Antibody Fv substitutions against a bacterial coiled coil domain-containing protein

Target, a bacterial coiled coil domain-containing protein: MTNREAYKQKLEAELEIVEAKIAQLRAAAKSKSADAHVEYNRRLEQLEEKLDAAKARLSEIGDATEETWEGMKAGAESAWASISESVKEAFADSPEAPKH

Starting Fv, numbered sequentially along each chain: VH: EVQLVESGGGLVQPGGSLRLSCAASEFTSSYYGMSWVRQAPGKGLEWVSVIGYVGKTYYADSVKGRFTISRDSSKNTLYLQMNSLRAEDTAVYYCAREKSFPYLAYWGQGTLVTVSS VL: DIQMTQPPSPLFASVGDRVTITCRASQSILYYLAWYQQKPGKAPKLLIYKASKLQSGVPSRFSGSGSETEFTLTISSLQPDDFATYYCQQVDEYPWTFGQGTKVEIK

Structure prediction before any mutation:
Amino acid sequence: MTNREAYKQKLEAELEIVEAKIAQLRAAAKSKSADAHVEYNRRLEQLEEKLDAAKARLSEIGDATEETWEGMKAGAESAWASISESVKEAFADSPEAPKH
Amino acid sequence: EVQLVESGGGLVQPGGSLRLSCAASEFTSSYYGMSWVRQAPGKGLEWVSVIGYVGKTYYADSVKGRFTISRDSSKNTLYLQMNSLRAEDTAVYYCAREKSFPYLAYWGQGTLVTVSS
Amino acid sequence: DIQMTQPPSPLFASVGDRVTITCRASQSILYYLAWYQQKPGKAPKLLIYKASKLQSGVPSRFSGSGSETEFTLTISSLQPDDFATYYCQQVDEYPWTFGQGTKVEIK
Repeated sequence: MTNREAYKQKLEAELEIVEAKIAQLRAAAKSKSADAHVEYNRRLEQLEEKLDAAKARLSEIGDATEETWEGMKAGAESAWASISESVKEAFADSPEAPKH
Repeated sequence: EVQLVESGGGLVQPGGSLRLSCAASEFTSSYYGMSWVRQAPGKGLEWVSVIGYVGKTYYADSVKGRFTISRDSSKNTLYLQMNSLRAEDTAVYYCAREKSFPYLAYWGQGTLVTVSS
Repeated sequence: DIQMTQPPSPLFASVGDRVTITCRASQSILYYLAWYQQKPGKAPKLLIYKASKLQSGVPSRFSGSGSETEFTLTISSLQPDDFATYYCQQVDEYPWTFGQGTKVEIK
């Protein structure tokens, strides 16, 4: 396993974790009144957009050579830091936060 | 431009098997969710199966246990292995790729599978 | 499974008409809905994703609205190219399901 392949596998594992958290947020949204759905849908959409951007960075690393991939790490790390922050915001407390 | 080309359709008897292929070009197929969608003659669309970005697979109940979706990253090709075929599996089978999170923006032109005695 | 219900085909319309096609989900799917257009002998074409987002290259006369269980595709002024069958699809829960389709035919 190359260093590029190892880094790619790490990011893929993190992607699965984020997808699981999106599933949790969708379930929480559905358990709430319709009034709460607008805020949960906003949180979902923001997180899903960040995830799509991170998938694009992962695709670039997957297509790169062992010589060029390290130049792509900063963009990938920035995208994943943005996802981490968005996950925190999506699960932040609110008046309509999940009660189950 | 993104292209998807299906092949492997044909006439097969009930109980038989076929493997459909979908050759992808202008993108790396292993980094996108990809689906098979079928349409029986004169009927509507039916989602059949998806292989997700990290390789998780899901199936419609009507094909679960009989069909297997897979891909070969080295050939940039998606497959649908169809076993124990039935008359109701007769359809045009489309290969499709997501634009981003599950919306199918890129489609092949389809390959016809006919299951008949 | 989530059932998606569309009006019966055909829906008759004339060029220039405002056409609306409804889609009802058997349970809330939030905004996880797509609309597709299909012409005979052709693959489906994505028109709308996330219930209301217009896909690149799709004319602005197409729009989508709704959330939860009730969704609408609108063609503001029907053109000759728009005589086709339209499908809604939910992508909220597996198995992903399509509506039965609504064929728009010339009146």

All structures and binding effects described here are computed predictions, not measurements.

1. Problem: VH K56 only grazes target E16. What does K56G do? Solution: It brings a large predicted loss, and the Fv cannot be placed reliably. So faint a contact hardly explains this, though lysine may offer longer-range attraction or support the loop.

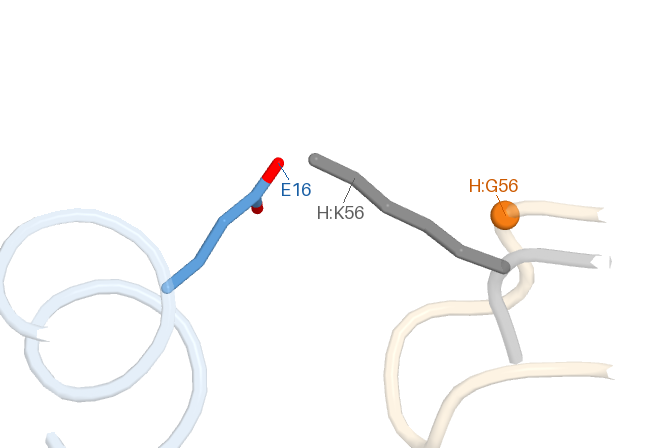
VH K56G near target E16, with the old side chain gray, the new residue orange and target residues blue. Here and below, any dashes link polar atoms that lie close in one sampled model; the discussion ignores those that don't recur across predictions.

2. Problem: VL D92 forms salt bridges with target R26 and K30, and VL E93 with K30. How does VL D92W/E93Q fare? Solution: The predicted loss is large, with no dependable pose. Removing two acids from a basic patch is the likely cause, but neither substitution is tested alone.

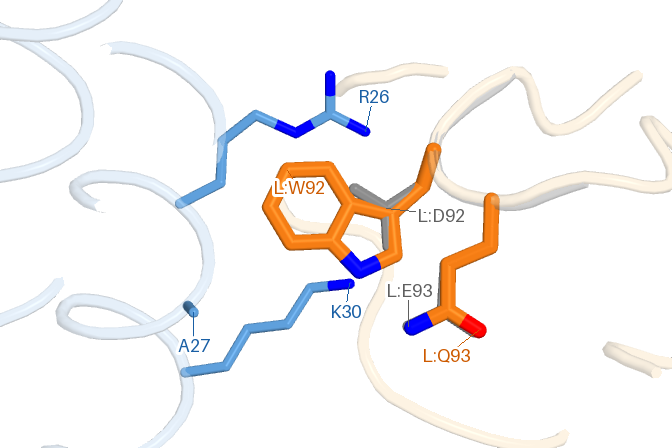
VL D92W/E93Q laid onto the parent's pose, with target R26, A27 and K30.

3. Problem: What if VH K56, at the edge of target E16, becomes aromatic through K56Y? Solution: A large predicted loss follows, and the placement is uncertain. Since glycine and tyrosine both do badly, lysine's charge may be what matters.

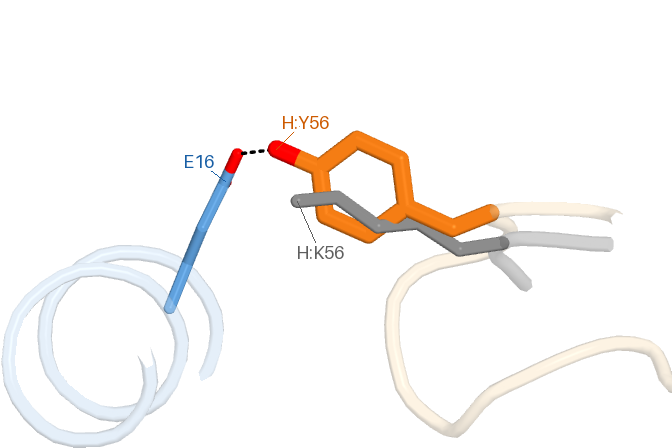
VH K56Y beside target E16.

4. Problem: VH Y31 rests against target K8, S59 and G62. What happens when Y31F removes its hydroxyl? Solution: Predicted binding is about the same, and the parent stays. The new ring meets target K8, E12, L15, L58 and S59, suggesting that the hydroxyl adds little in this parent.

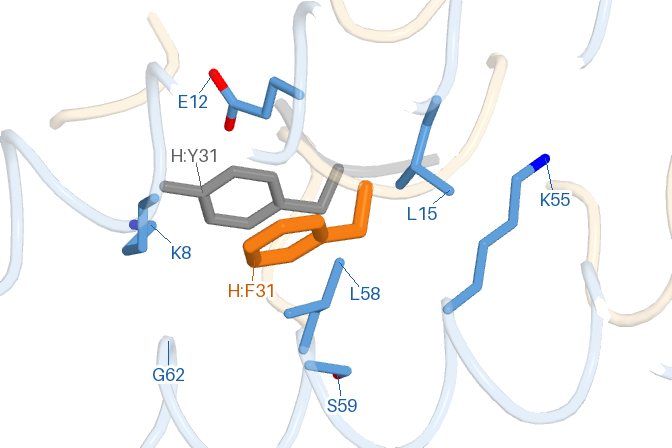
VH Y31F, with the parent laid onto the new pose, near target K8, E12, L15, L58 and S59.

5. Problem: VL S28 brushes target K30 and H37, while VL Y32 lies against target R26 and hydrogen-bonds to E48. What follows from VL S28E/Y32K? Solution: The variant suffers a large predicted loss. Its contacts cannot be assigned, but replacing a ring with a positive charge beside target R26 may contribute.

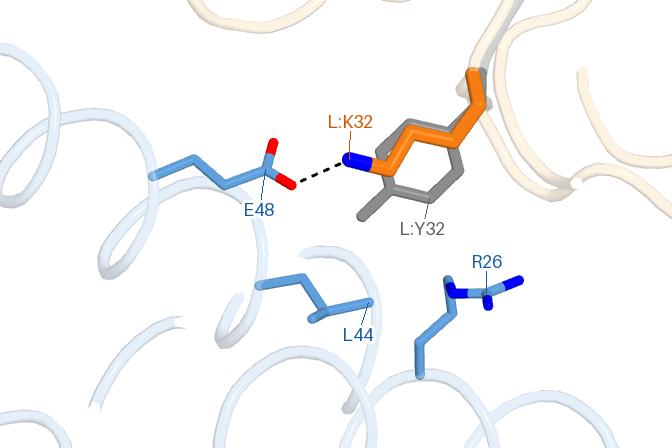
VL Y32K among target R26, L44 and E48.

6. Problem: VL L30 touches target K30 and H37. VL Y31 covers target N41, L44 and E45, hydrogen-bonding to E48 and the E45 backbone. What does VL L30G/Y31F do? Solution: It gives a large predicted loss and no trustworthy pose. Leucine's packing and tyrosine's hydroxyl go together, and glycine may also loosen the loop.

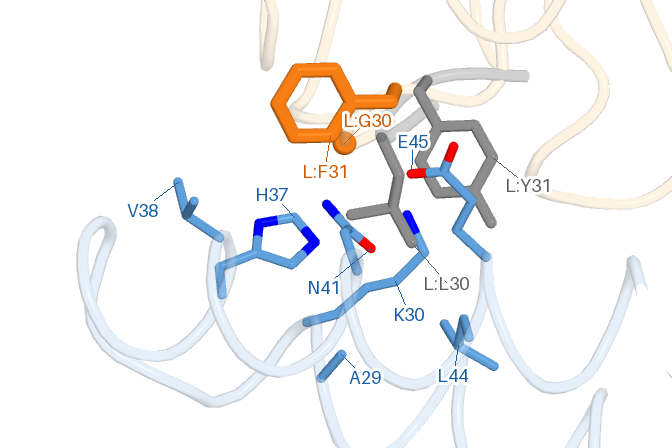
VL L30G/Y31F with target K30, H37, N41, L44 and E45.

7. Problem: VL Y32 spans target R26 and E48. How does Y32V alone compare? Solution: The result is a large predicted loss, with the pose unresolved. Valine is probably too short to fill this site, and its side chain cannot hydrogen-bond.

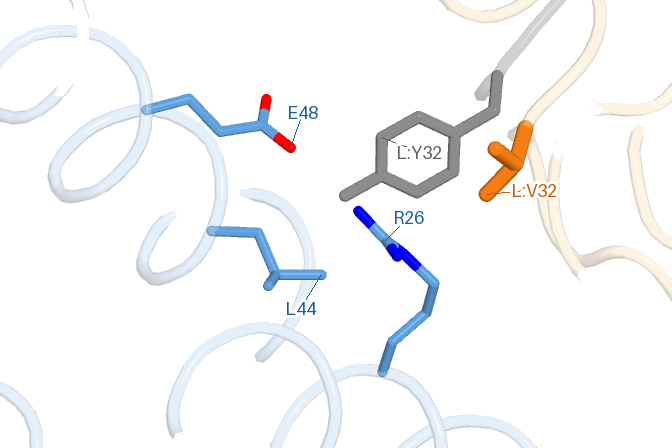
VL Y32V near target R26, L44 and E48.

8. Problem: VH F101 skims target R26, E48 and D52, and VH P102 makes no lasting contact. What comes of VH F101T/P102Y? Solution: A predicted gain makes this variant the parent. VH T101 hydrogen-bonds to target D52 and K55, while VH Y102 and the VL V91 backbone bond to target R26. Hydroxyl groups seem to suit this charged surface, though neither substitution can be credited separately.

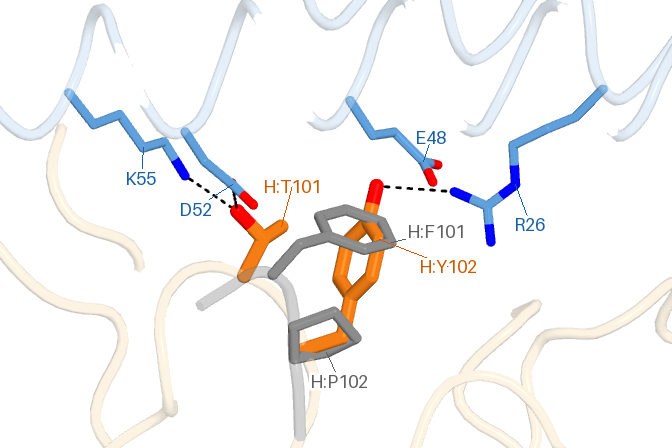
VH F101T/P102Y with target R26, E48, D52 and K55.

9. Problem: VH Y31 now hydrogen-bonds to target K8 and touches S59 and G62, while VL K50 just reaches target E48. What does VH Y31S/VL K50H change? Solution: Predicted binding holds roughly level, so the parent remains. Serine only grazes target S59, while histidine bonds to target N41 and touches E45. Target E48 trades a bond with VL Y31 for one with VH Y102, so the changes may cancel.

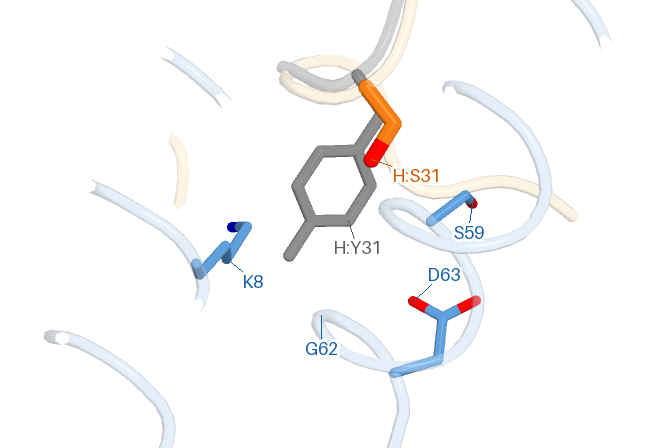
VH Y31S near target K8, S59, G62 and D63.

10. Problem: VH Y32 lightly contacts target S59, and VH V54 sits against target E12 and E16. How does VH Y32Q/V54F fare? Solution: The pair yields a predicted gain and is carried forward. Glutamine hydrogen-bonds to target D52 and K55, and phenylalanine covers target E12, L15, E16 and E19. VH S29 gains bonds to target S59 and D63, and VH Y31 switches its bond from target K8 to E12. Broader packing and new polar contacts may both help.

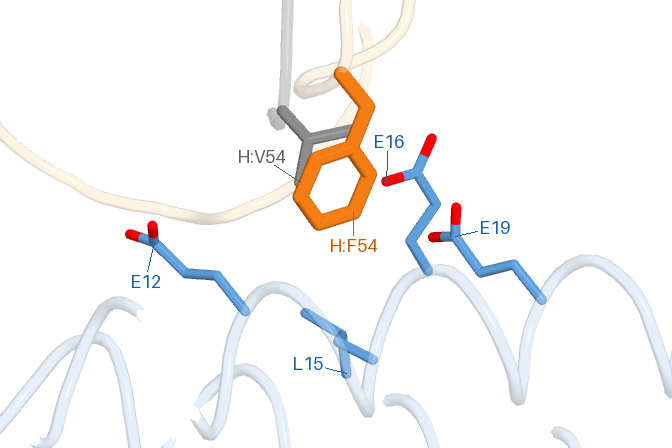
VH V54F against target E12, L15, E16 and E19.

11. Problem: VH Y31 now bonds to target E12 and contacts K55, L58 and S59, whereas VL Q27 has no stable target partner. What does VH Y31F/VL Q27L do? Solution: There is a predicted loss. Neither new residue keeps hold of the target, and VH Q32 loses its bond to target D52. The tyrosine hydroxyl may now help anchor the loop.

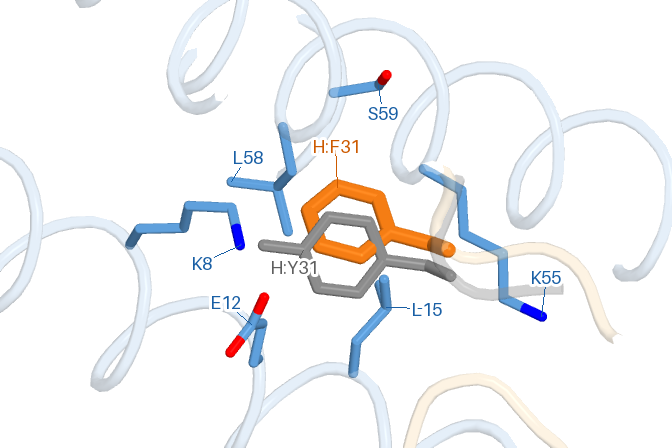
VH Y31F with target K8, E12, L15, K55, L58 and S59.

12. Problem: VH Y102 leans on target R26 and hydrogen-bonds to it, while VL S28 grazes target K30 and H37. What about VH Y102Q/VL S28E? Solution: The variant shows a predicted loss. Glutamate touches target K30, but glutamine finds no steady partner, and VH S29 and Q32 lose hydrogen bonds. Releasing target R26 may unsettle the wider interface.

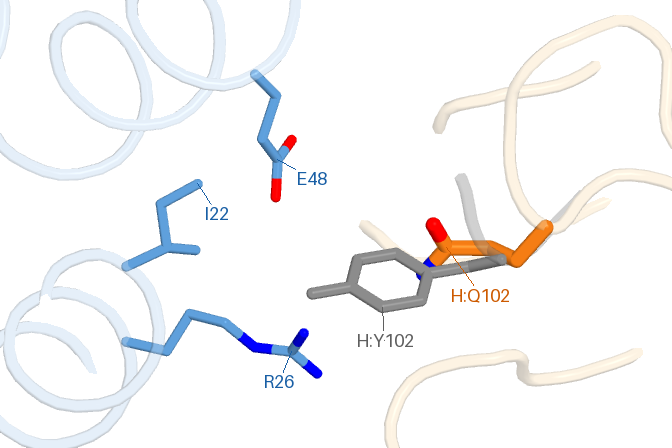
VH Y102Q near target I22, R26 and E48.

13. Problem: With VH Y102 on target R26 and VL Q27 making no steady contact, what does VH Y102E/VL Q27H do? Solution: Little changes in predicted binding, and the parent is kept. Glutamate forms a salt bridge with target R26, as does VL K50 with target E48, while histidine stays unengaged. These bridges may offset the bonds that VH Q32 and T101 lose to target D52.

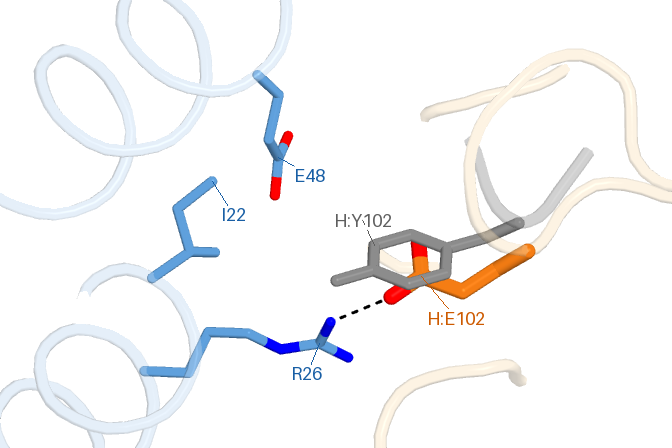
VH Y102E near target I22, R26 and E48.

14. Problem: VH S29 hydrogen-bonds to target D63 and, through its backbone, to target S59. What is the effect of S29H? Solution: It produces a predicted gain, and the variant becomes the parent. Histidine keeps both bonds, lies against target G62 and D63, and adds a bond to the G62 backbone. Its polar ring probably exploits the surface that glycine leaves exposed.

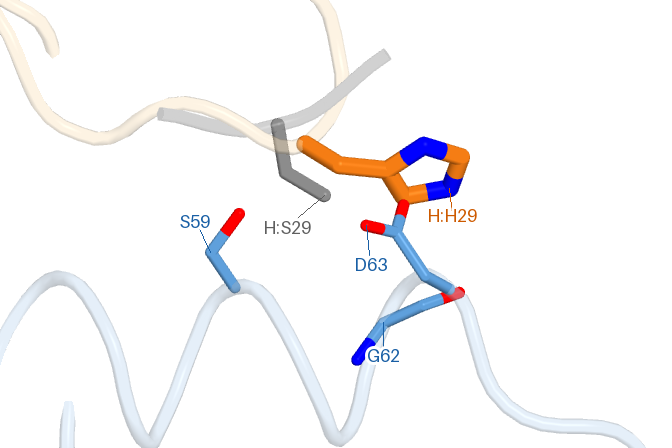
VH S29H with target S59, G62 and D63.

15. Problem: VL Y31 engages target N41, L44, E45 and E48. How does Y31K compare? Solution: The prediction is essentially unchanged, and the parent stays. Lysine retains only the contact with target N41. Attraction to nearby acids may compensate, or the tyrosine's bonds may be worth little.

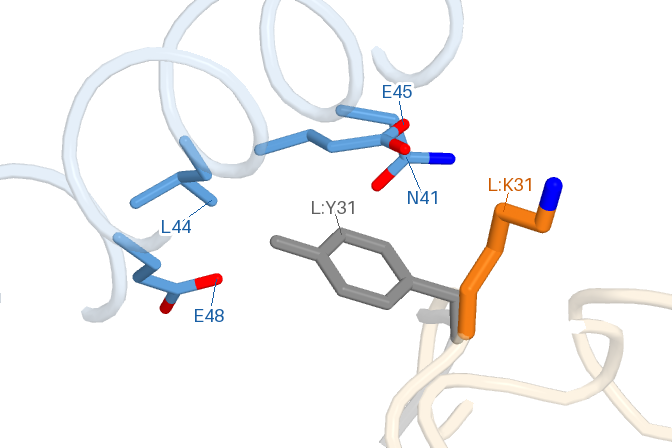
VL Y31K beside target N41, L44, E45 and E48.

16. Problem: VH Y31 bonds to target E12 and nestles among L15, K55, L58 and S59. What happens with Y31W? Solution: A large predicted loss results. Tryptophan touches only target L58 and S59, and VH H29 and Q32 lose hydrogen bonds. The bulkier ring, lacking a hydroxyl, probably displaces the loop.

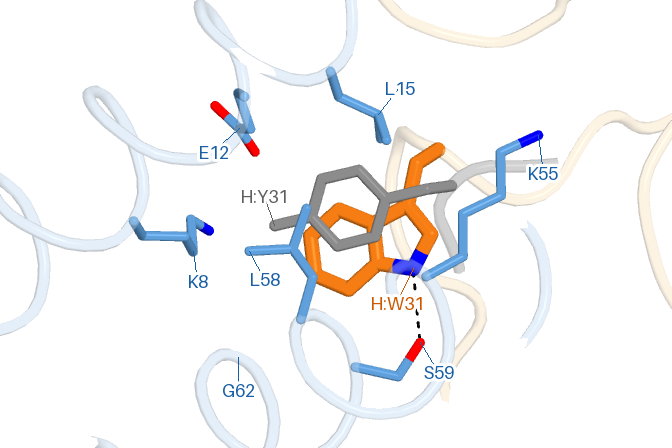
VH Y31W among target E12, L15, K55, L58 and S59.

17. Problem: VH Y53 hydrogen-bonds to target E12, and VL Y32 to target E48. What does VH Y53F/VL Y32F do? Solution: The predicted loss is large. Both rings still make contact, VH F53 with target L15 and E19, and VL F32 with target R26, L44 and E48. However, both hydroxyl bonds vanish, and VH H29 loses much of its grip. At least one hydroxyl appears important, but the pair cannot show which.

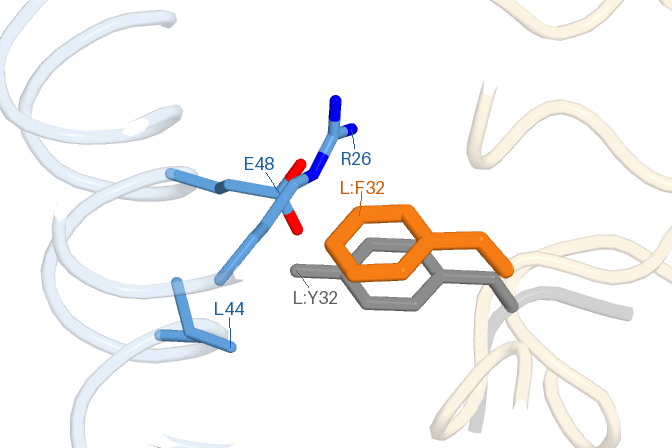
VL Y32F with target R26, L44 and E48.

18. Problem: VH Y31 bonds to target E12 beside L15 and L58. What does Y31F alone do in this parent? Solution: It causes a predicted loss. Phenylalanine makes no persistent contact, and VH H29 and Q32 lose bonds to target S59, D63 and D52. The same substitution is neutral in variant 4, so the hydroxyl seems to matter once it engages target E12.

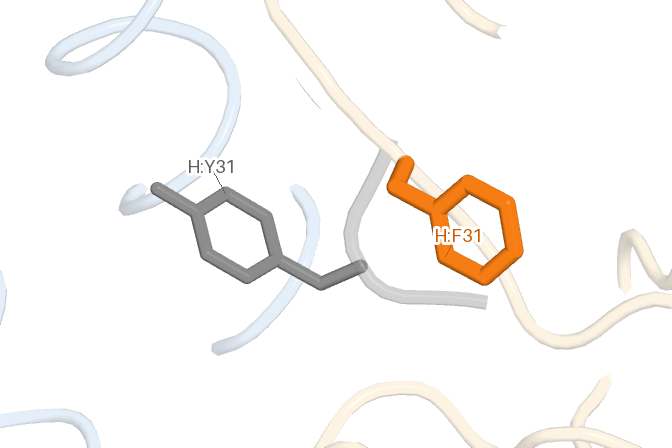
VH Y31F, with the parent laid onto the new pose and no target residue close enough to draw.

The best design is variant 14, which carries VH S29H/Y32Q/V54F/F101T/P102Y with VL unchanged and shows a large predicted gain over the start.

Final Fv: VH: EVQLVESGGGLVQPGGSLRLSCAASEFTHSYQGMSWVRQAPGKGLEWVSVIGYFGKTYYADSVKGRFTISRDSSKNTLYLQMNSLRAEDTAVYYCAREKSTYYLAYWGQGTLVTVSS VL: DIQMTQPPSPLFASVGDRVTITCRASQSILYYLAWYQQKPGKAPKLLIYKASKLQSGVPSRFSGSGSETEFTLTISSLQPDDFATYYCQQVDEYPWTFGQGTKVEIK

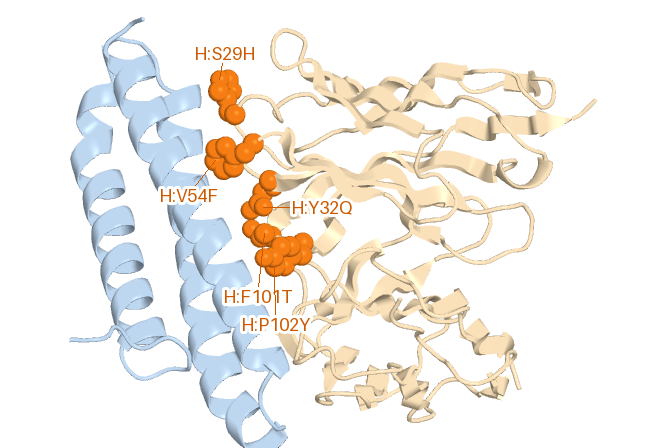
The final complex, with the target pale blue, the Fv pale orange and side chains that differ from the start as orange spheres.

Against these charged helices, the predictions favor side chains that hydrogen-bond, often while packing. In VH, that means histidine at 29 for target G62 and D63, tyrosine at 31 for target E12, and neutral polar residues at 32 and 101 for target D52 and K55. They also favor an aromatic ring at VH 54 over target L15, and a partner for target R26 at VH 102, either tyrosine or glutamate. The evidence for VH 32, 54, 101 and 102 comes only from paired substitutions.

In VL, the predictions favor keeping tyrosine at 32 for target R26 and E48, the acidic pair at 92 and 93 for target R26 and K30, and probably leucine at 30. VL 31 tolerates lysine. They disfavor replacing VH K56 with glycine or tyrosine, stripping the hydroxyls from VH Y53 and VL Y32 together, and exchanging VH Y31 for phenylalanine or tryptophan once it bonds to target E12.